User: The target is ZapA, a bacterial cell division protein, here from Bacillota; it is known for associating with the division protein FtsZ. The sequence may be only one domain of it.
Target sequence: MNEDQKNKLTVMIFGQQYKIVGNASSNYMRMIAGHVDDKMRQIAESNPRLDTTKIAVLTAVNIADEYFRLKEEYDELVKLLEE
The starting binder is an antibody Fv, a heavy and a light variable domain.
Starting binder: VH: QVQLVESGGGLVKPGGSLRLSCAASGFTISSAFMSWVRQAPGKGLEWVGRIRNKLSRYTTDYAAPVKGRFTFSRDDSKNTLYLQMSSLKTEDTALYYCTTDQYTFLGDEGVNDYWGQGTLVTVSS VL: DIQMTQSPSSLSASVGDRVTITCRASQSIRSYLNWYQQKPGKAPKFLIYAASNLAGGVPSRFRGSGSGTDFTLTISSLQPEDFATYYCQQTMYSRYTFGQGTKVEIK

Computed backbone of the complex, before any changes:
């Protein structure tokens, strides 16, 4: 894949700008950045004493948990459909 | 090209119920957070609440004056947002807008923020 | 809930004037502050997001600034189409809140 064909996007996540580069559409990258930003703001609201680094780590933990729960649900569904 | 069209407003007595719809065209709502904003006649804007997208499990937040009385829902396959109102009060009289809620995009590309024209709800004896 | 207080509530100005509107949050909202313009009988129009970024199609005479609790919207040279009501909105916390509005009228 030629690097010149990748999408580049500047997003704001928890008050800071980031350049994101990837093969996904700009709309998809905006959606993902919005999900992270929204979760960081929710965690900050519930945990007003945490610094930004801890908020980011907790956000990553929350997203990882969502992923594994969804994967577990998917694996169970696939197992049932094979029966 | 993008259009949000609210409908379902009207006259209702205190304590009554009403269901508003917001139909979107030229824009697919499925990835967006959506909000309702209201404006009483001659008054300022008041945020009513939001419903998140499927990725965020369609969770909702409501402004304090309406929590417990208003319920948001959406049908992404119909590109339509709904607001169910119950236990209506005269203070709920307003023009109700649906609008997009979320942006995370910065830089030279603009931010898409779409509004309907509003549907009027009048709560009166 | 975060209280957003705009100043002034209204002002009169002439075409070509520099206009400044302020918005104060009751606690820090970092840079999560939007500005909207609304003309009579119309839906609000998005002007500024994240305190200082112009929305698409907004003229460069509009400028937003500030962070934390104190924010400013400046129109460097008022034009006839700028007579409207302006609202700030915080989006830091789950329950978004608007300021009460600032009406800019022709003198």
């Amino acid at each position: 894949m030629n690097e010149d064909q990748k999408n580049k996007l500047t997003v704001m996540i928890f008050g800071q700008q980031y350049k994101i580069v990837g093969n996904a559409s700009s709309n998809y990258m905006r959606m993902i950045a919005g999900h992270v930003d929204d979760k960081m703001r929710q965690i900050a609201e519930s945990n007003p004493r945490l610094d930004t680094t801890k908020i980011a780590v907790l956000t990553a933990v929350n997203i990882a948990d969502e992923y594994f729960r969804l994967k577990e649900e998917y694996d169970e569904l696939v197992k049932l459909l094979e029966e | 090209q993008v259009q949000l069209v609210e409908s379902g407003g009207g006259l209702v007595k205190p304590g009554g119920s009403l269901r508003l719809s917001c139909a979107a065209s030229g824009f697919t709502i499925s990835s967006a957070f959506m909000s309702w904003v209201r404006q009483a006649p001659g008054k300022g804007l008041e945020w009513v609440g939001r419903i998140r997208n499927k990725l965020s499990r369609y969770t909702t937040d409501y402004a304090a004056p309406v929590k417990g009385r208003f319920t948001f829902s959406r049908d992404d396959s119909k590109n339509t947002l709904y607001l169910q109102m119950s236990s209506l009060k005269t203070e709920d009289t307003a023009l109700y807008y649906c609008t997009t809620d979320q942006y995370t995009f910065l830089g030279d590309e603009g931010v898409n923020d779409y509004w309907g024209q509003g549907t009027l709800v009048t709560v009166s004896s | 809930d975060i209280q957003m207080t705009q100043s002034p509530s209204s002002l009169s100005a002439s075409v070509g004037d520099r206009v400044t509107i302020t918005c104060r949050a009751s606690q820090s909202i970092r840079s999560y502050l939007n500005w909207y313009q609304q003309k009579p009988g119309k839906a609000p129009k998005f002007l500024i997001y994240a305190a200082s970024n112009l929305a698409g199609g907004v003229p460069s005479r509009f400028r937003g600034s500030g962070s934390g609790t104190d924010f400013t919207l400046t129109i460097s040279s008022l034009q006839p189409e700028d007579f409207a009501t302006y609202y700030c909105q915080q989006t830091m916390y789950s329950r978004y809140t608007f300021g009460q509005g600032t009406k800019v009228e022709i003198k």
Where does the binder sit, and how far can we trust the picture?

Model: It sits where a strand, K8 to I13, and a short loop, F14 and G15, meet helical residues between S26 and E45. The surface mixes greasy patches (M12, F14, M31) with charges: R30 and R41 are positive, D37, D38 and E45 negative. In the starting model, H:R52 forms a salt bridge with target D38, H:E109 forms one with target R30, and L:Y32 reaches target F14, G15, D37 and R41. No binder described here has been made or tested; the structures and binding effects alike are computed predictions. Residues are numbered straight along each chain, not by an antibody scheme.

User: The first candidate carries H:S31D in CDR-H1 and H:T104S in CDR-H3. If both mutations were made, would you call the result a stronger or weaker binder?

Model: Stronger, by prediction, so both mutations are carried forward in a new incumbent. The contacts don't clearly explain why. H:D31 rests against target M31 just as H:S31 did. H:S104 keeps the backbone-to-backbone hydrogen bond with target M12 but gives up the threonine's contact with target G34 and D37. Elsewhere, L:Y96 gains a hydrogen bond to target R41, while L:M92 loses its contact with that residue.

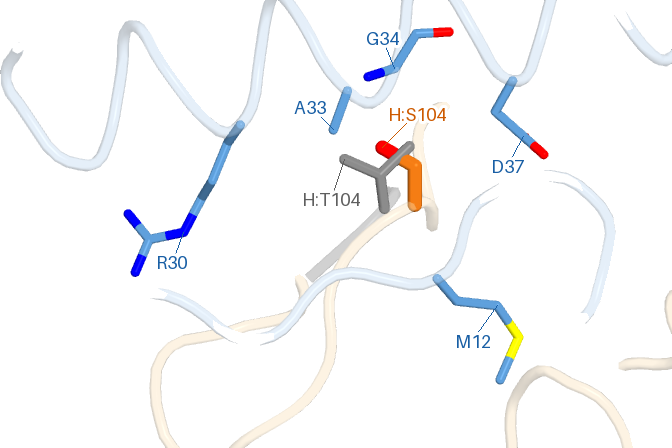
H:T104S in close-up, with the old side chain gray, the new one orange and target residues M12, R30, A33, G34 and D37 blue. In every panel, a dashed line is a polar contact in that particular model; a bond that most other predictions lack is treated as absent in the text.

User: Next come two CDR-H2 mutations, H:R52S and H:L55G, with L:Y96E in CDR-L3. Is binding to the target diminished in this variant?

Model: Yes, greatly diminished in the prediction, and the incumbent stays. Before the change, H:R52 pairs with target D38, H:L55 lies against target M31 and H35, and L:Y96 hydrogen-bonds to target R41. The variant has no reliably modelled placement, so its new contacts can't be described. A likely factor is that serine has no charge to offer D38, but three mutations came together and none can be singled out.

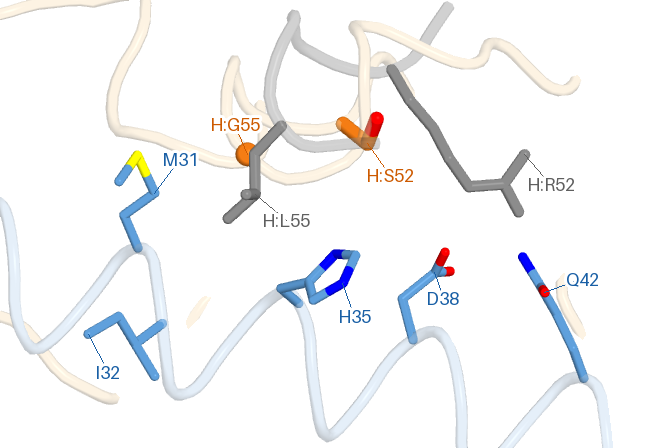
H:L55G and H:R52S near target M31, I32, H35, D38 and Q42.

User: Now H:F33Y in CDR-H1 and L:S31V in CDR-L1. Do they confer improved recognition of the target?

Model: Yes, recognition is predicted to improve, and both mutations join the incumbent. H:F33 already lies against target D38; H:Y33 keeps that contact and adds a hydrogen bond to the same residue. L:S31 has no lasting contact, and L:V31 merely grazes target G15. The gain plausibly comes from tyrosine's hydroxyl, which gives an aromatic ring something polar to offer an acid, though the valine's share is unknown. The contact between H:L106 and target M12 is lost along the way.

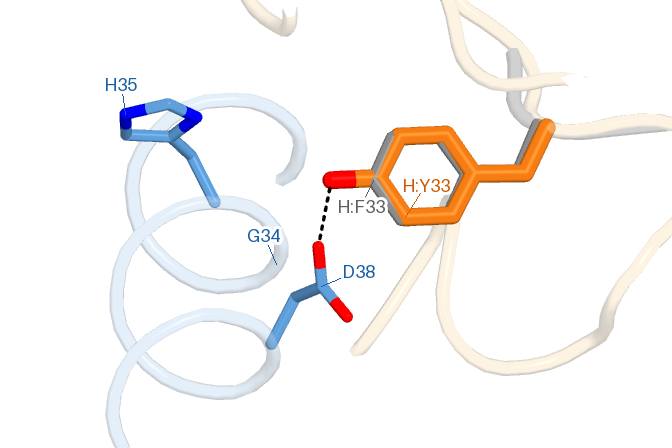
H:F33Y beside target G34, H35 and D38.

User: The next candidate changes two neighbours in CDR-L3, L:Y93R and L:S94P. Is binding gained or reduced?

Model: Reduced, and by a wide margin in the prediction; the incumbent is unchanged. L:R93 still lies against target E45, as L:Y93 did. The visible loss is at L:94, where serine makes two hydrogen bonds to E45, one from its backbone and one from its side chain, and proline makes neither. Proline lacks both the backbone hydrogen and the hydroxyl, which probably matters here, although the pair was not separated.

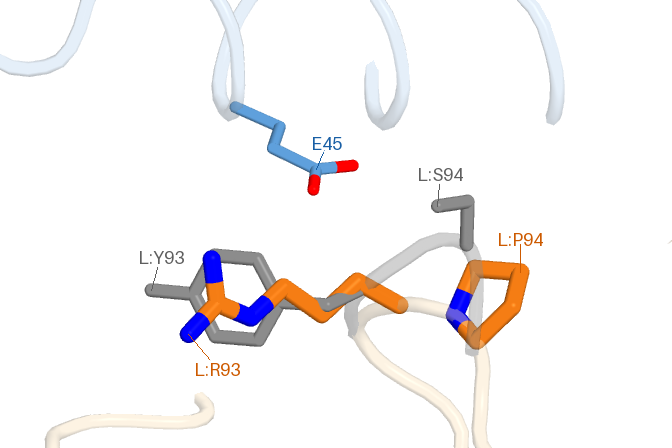
L:Y93R and L:S94P at target E45.

User: What happens to binding in a variant with H:Y103N in CDR-H3 and L:Y93Q in CDR-L3?

Model: It likely stays put, so the incumbent is kept. H:Y103 only brushes target G34, D37 and R41, and H:N103 still brushes the last two. L:Q93 lies against target E45 much as L:Y93 does. Both positions hold on to most of their modest contact, which may be why little changes.

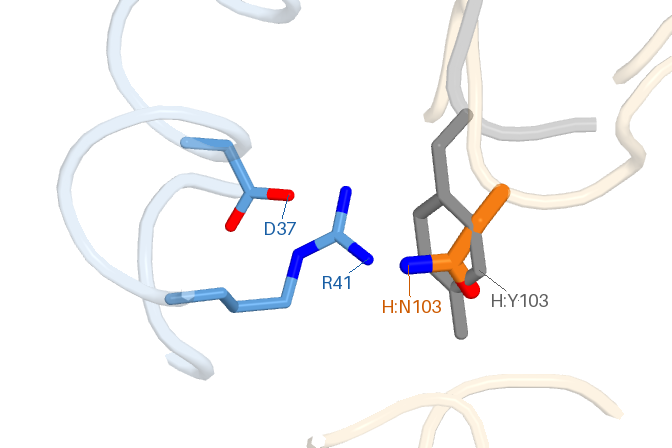
H:Y103N near target D37 and R41.

User: Position 103 again, now as H:Y103W, together with H:D108E in the same CDR-H3 loop. Would you expect these to destabilise the binder–target complex?

Model: No, complex stability likely stays the same, and the incumbent stands. H:W103 presses more firmly on target D37 and R41 than the tyrosine did. H:E108, by contrast, loses the light touch that H:D108 had on target T10. More aromatic surface at 103 brings no predicted net gain, though a small benefit could be masked by the change at 108.

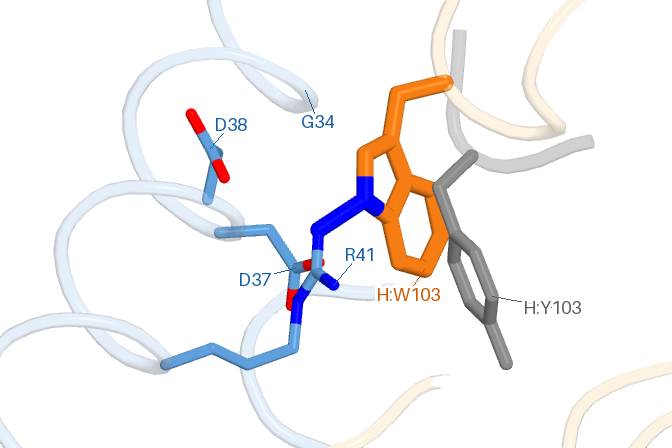
H:Y103W with target G34, D37, D38 and R41.

User: Suppose H:L106F in CDR-H3 and L:Y32T in CDR-L1 were made. Would you call the result a stronger or weaker binder?

Model: Weaker, and far weaker by prediction; neither mutation is kept. In the incumbent, H:L106 rests against target D37. L:Y32 does much more: it contacts target F14, D37 and R41, and its side chain hydrogen-bonds to D37 and to the backbone of F14. The variant's pose is too uncertain to read. Threonine is too small to replace an aromatic ring, so the loss at L:32 is a reasonable suspect, but the phenylalanine may also contribute.

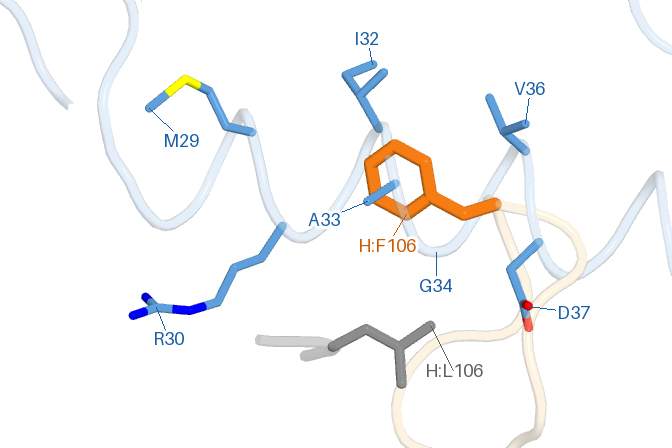
H:L106F, laid onto the earlier design's pose, near target M29, R30, I32, A33, G34, V36 and D37.

User: On the light chain, take L:N53A in CDR-L2 with L:S94D in CDR-L3. Is binding to the target diminished?

Model: Yes, strongly diminished in the prediction, and the incumbent remains. L:N53 has only a faint touch on target M12 to lose. L:S94 holds target E45 through both its backbone and its side chain. No dependable pose is modelled for the variant, but aspartate would bring a negative charge towards a negative glutamate, and repulsion is a likely part of the problem.

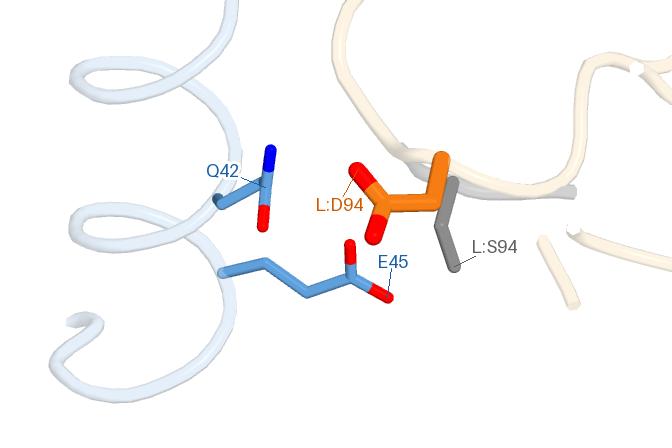
L:S94D, laid onto the earlier design's pose, near target Q42 and E45.

User: Does a triple change, H:R52E in CDR-H2, H:E109D in CDR-H3 and L:S94T in CDR-L3, confer improved recognition of the target?

Model: No, recognition is predicted to worsen badly, so the incumbent is untouched. H:R52 starts with its salt bridge to target D38, and L:S94 with its two hydrogen bonds to target E45; H:E109 has no lasting contact at this stage. Again the variant can't be placed with confidence. Reversing the charge opposite D38 would turn attraction into repulsion, a probable contributor, but the triple change hides what each mutation does.

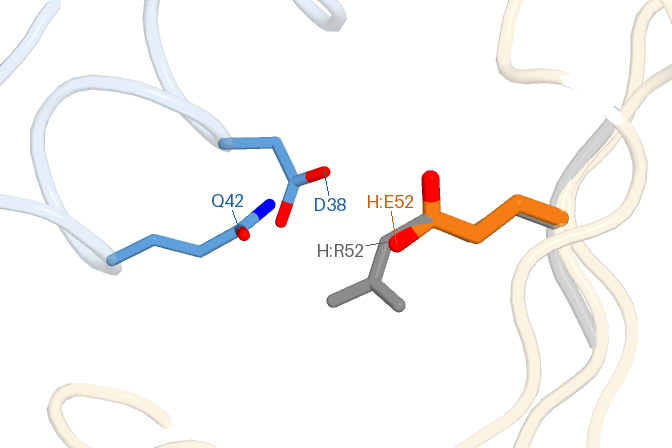
H:R52E, laid onto the earlier design's pose, near target D38 and Q42.

User: Now H:G107A and H:D108H in CDR-H3, with L:S94K in CDR-L3. Is binding gained or reduced?

Model: Reduced, according to the prediction, and the incumbent stays. H:A107 loses the glycine's slight contact with target T10, V11 and R30, while H:H108 settles against T10 more firmly than the aspartate did. H:L106 also picks up contact with R30. Against that, L:K94 keeps its backbone hydrogen bond to target E45 but not the side-chain one, and L:Y96 loses its hydrogen bond to target R41. The lost polar contacts may outweigh the new packing, though the three mutations can't be told apart.

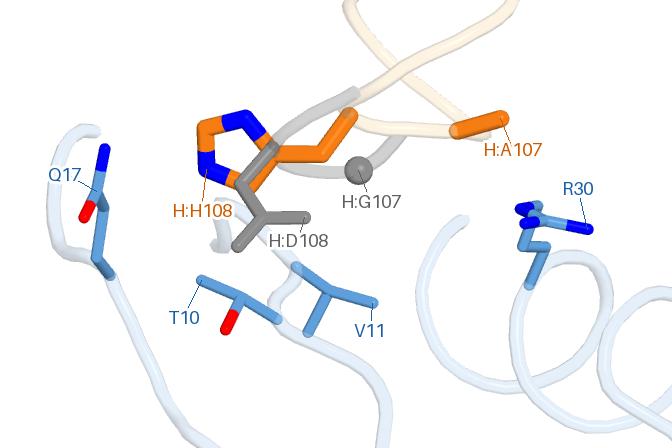
H:D108H and H:G107A near target T10, V11, Q17 and R30.

User: Take H:L106S and H:G110E in CDR-H3, with L:R30I in CDR-L1. What happens to binding in this variant?

Model: It likely goes up, and all three mutations enter the incumbent. H:L106 lies against target D37; H:S106 instead contacts target L9, and its side chain hydrogen-bonds to the backbone of T10. Nearby, H:G107 gains a backbone-to-backbone hydrogen bond with T10, and H:S104 now contacts target R30 and hydrogen-bonds to its backbone. L:I30 stays against target F14 as L:R30 did, and H:E110 touches nothing lastingly. The hydrogen bond from L:Y96 to target R41 disappears. A small polar residue at 106 seems to suit the strand, but the credit belongs to the set.

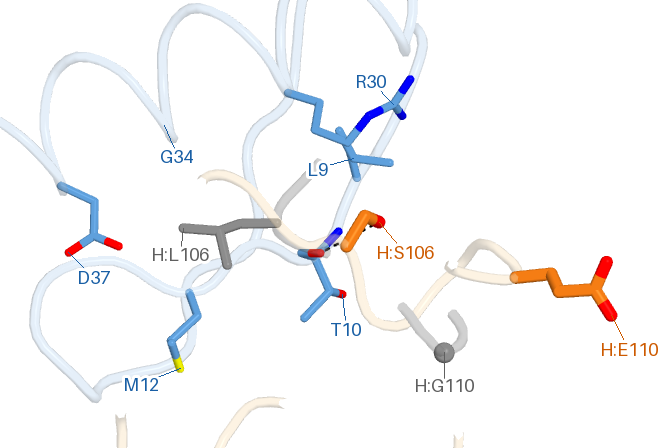
H:L106S and H:G110E near target L9, T10, M12, R30, G34 and D37.

User: Would you expect H:Q102P and H:F105Y in CDR-H3, plus L:T91Q in CDR-L3, to destabilise the binder–target complex?

Model: No, complex stability likely stays the same, and the incumbent is kept. Position H:102 has no lasting contact before or after. H:Y105 sits more firmly against target M12 than H:F105, which only skims T10, V11 and M12. L:Q91 keeps the backbone hydrogen bond to target R41. In exchange, H:S104 loses its contacts with target R30, so gains and losses may roughly cancel.

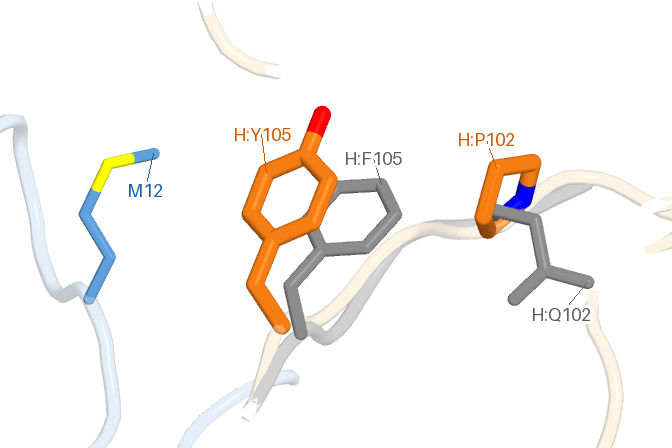
H:F105Y and H:Q102P near target M12.

User: Leave out the proline and make only H:F105Y and L:T91Q. Is the result a stronger or weaker binder?

Model: Neither; it is predicted to be comparable to the incumbent, which stays. H:Y105 again rests against target M12 and now shares a backbone-to-backbone hydrogen bond with it. L:Q91 still bonds to target R41 through its backbone, which may be why the larger side chain matters little. H:S104 keeps its contact with target R30 but loses the hydrogen bond to that residue's backbone.

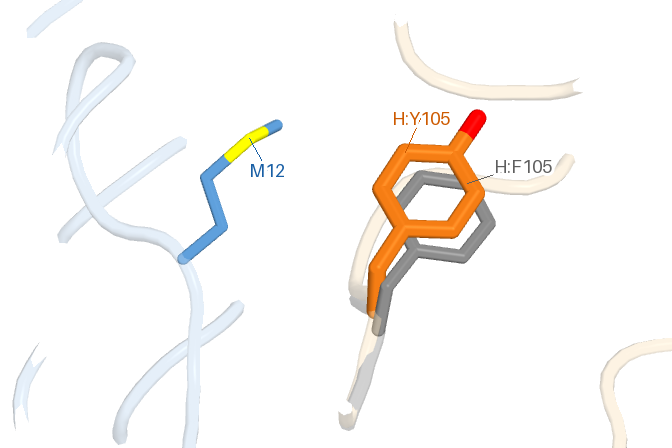
H:F105Y at target M12.

User: Next, H:D108G in CDR-H3 with L:I30L and L:Y32W in CDR-L1. Is binding to the target diminished?

Model: Yes, greatly diminished by prediction; nothing is carried forward. In the incumbent, H:D108 contacts target L9 and T10 and its side chain hydrogen-bonds to the backbone of T10; H:G108 has no side chain to do so and just grazes T10. L:L30 still lies against target F14. L:W32 keeps F14, G15 and R41 but loses target M12, D37 and every hydrogen bond the tyrosine made. Tryptophan is aromatic but lacks tyrosine's hydroxyl, so both 108 and 32 are plausible sources of the loss.

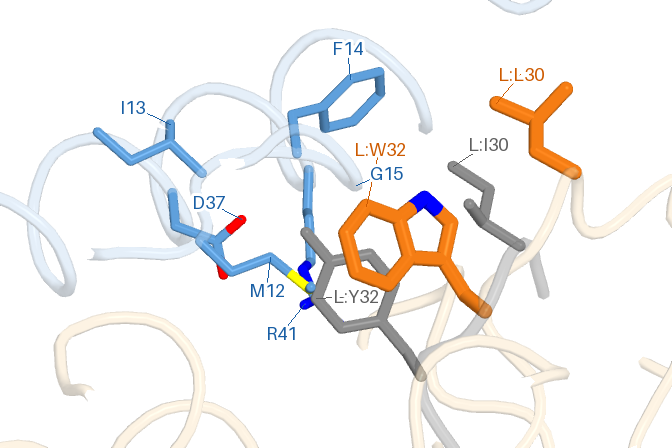
L:Y32W and L:I30L near target M12, I13, F14, G15, D37 and R41.

User: Return to H:F105Y and L:T91Q, this time adding H:K54R in CDR-H2. Does that confer improved recognition of the target?

Model: No; recognition is predicted to be unaffected, and the incumbent holds. H:K54 has no lasting contact with the target, and neither does H:R54, which keeps the same positive charge. H:Y105 makes the same contacts with target M12 as it does without the arginine, and L:Q91 keeps its backbone hydrogen bond to target R41.

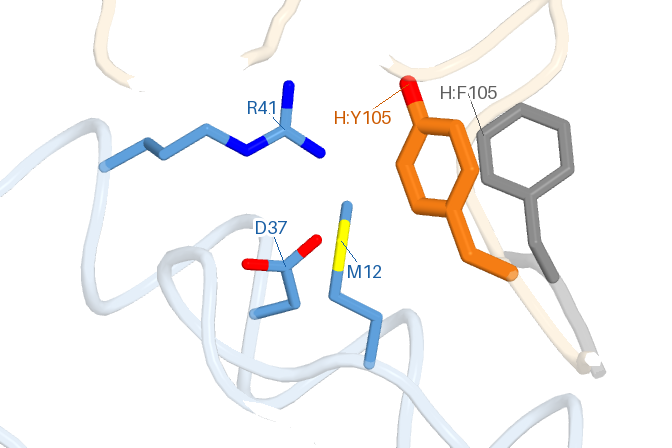
H:F105Y with target M12, D37 and R41.

User: Consider H:E109I in CDR-H3 and L:Y32N in CDR-L1. Is binding gained or reduced?

Model: Reduced, by a large margin in the prediction, and the incumbent stays. H:E109 forms a salt bridge with target R30, which H:I109, having no charge, can only graze. L:N32 hydrogen-bonds to target R41 but loses the tyrosine's contacts with target M12, F14, G15 and D37. The whole binder also shifts in the model: H:R52 and L:Y49 gain packing, on target D38 and M12, but H:S106 loses L9. Losing a charge pair and an aromatic ring together probably hurts, in unknown proportions.

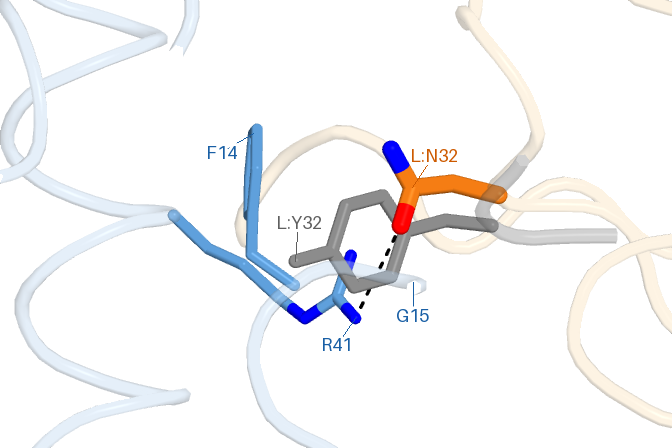
L:Y32N near target F14, G15 and R41, with the old binder laid onto the new pose.

User: And H:S104T with H:S106D, both in CDR-H3? What happens to binding?

Model: It likely stays put, so the incumbent is unchanged. H:T104 still rests against target R30 but loses the hydrogen bond to its backbone. H:D106 gives up target L9 and T10 for a salt bridge with R30, while H:E109 loses its own salt bridge there. One acid appears to take over from another, which fits the lack of net change.

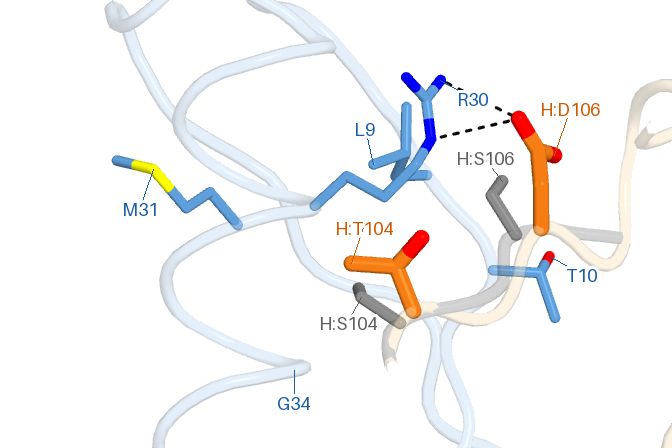
H:S106D and H:S104T near target L9, T10, R30, M31 and G34.

User: Which design is best overall, then?

Model: The incumbent carrying H:S31D, H:F33Y, H:T104S, H:L106S, H:G110E, L:R30I and L:S31V. It is predicted to bind far better than the starting binder, and its modelled interface is confident.
Final binder: VH: QVQLVESGGGLVKPGGSLRLSCAASGFTISDAYMSWVRQAPGKGLEWVGRIRNKLSRYTTDYAAPVKGRFTFSRDDSKNTLYLQMSSLKTEDTALYYCTTDQYSFSGDEEVNDYWGQGTLVTVSS VL: DIQMTQSPSSLSASVGDRVTITCRASQSIIVYLNWYQQKPGKAPKFLIYAASNLAGGVPSRFRGSGSGTDFTLTISSLQPEDFATYYCQQTMYSRYTFGQGTKVEIK

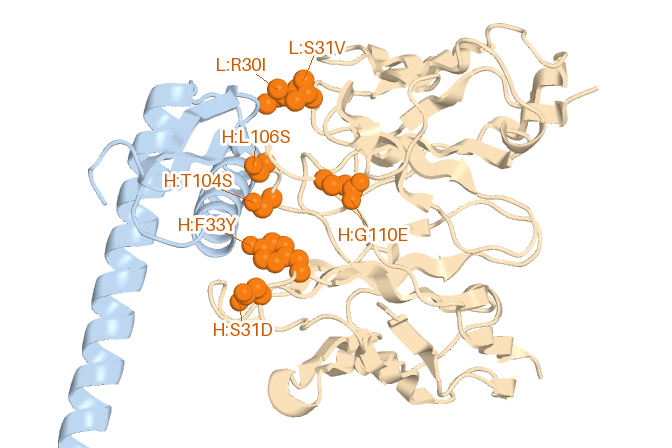
The whole final complex, with the target pale blue, the binder pale orange and the side chains that differ from the start shown as orange spheres.

User: What does this target want from a binder?

Model: The predictions favor a tyrosine at L:32, where it meets target M12, F14, G15, D37 and R41. Threonine, tryptophan and asparagine all come with large predicted losses, though always alongside other mutations. They also favor a positive side chain at H:52 facing target D38, since both the neutral and the negative replacement sit in much weaker candidates. At H:33, tyrosine's mix of ring and hydroxyl looks well matched to D38.

At L:94, a small residue that can hydrogen-bond to target E45 through both backbone and side chain looks best. Proline, aspartate, threonine and lysine all appear in weaker candidates, so even a close relative of serine is unproven there. An acid is favored near target R30, at H:109 or perhaps H:106, but a second one seems to add little. Small polar residues at H:104 and H:106 suit the stretch from L9 to T10 and neighbouring R30, and aspartate at H:108 appears worth keeping for T10.

Other positions are more forgiving. H:103, H:105, L:91 and L:93 each accept at least one substitution with little predicted change, so they are safer places to vary. What to avoid is removing the charge opposite D38, placing an acid beside E45, or trading away the L:32 tyrosine. Because nearly every candidate combines mutations, these remain leanings to be tested one change at a time.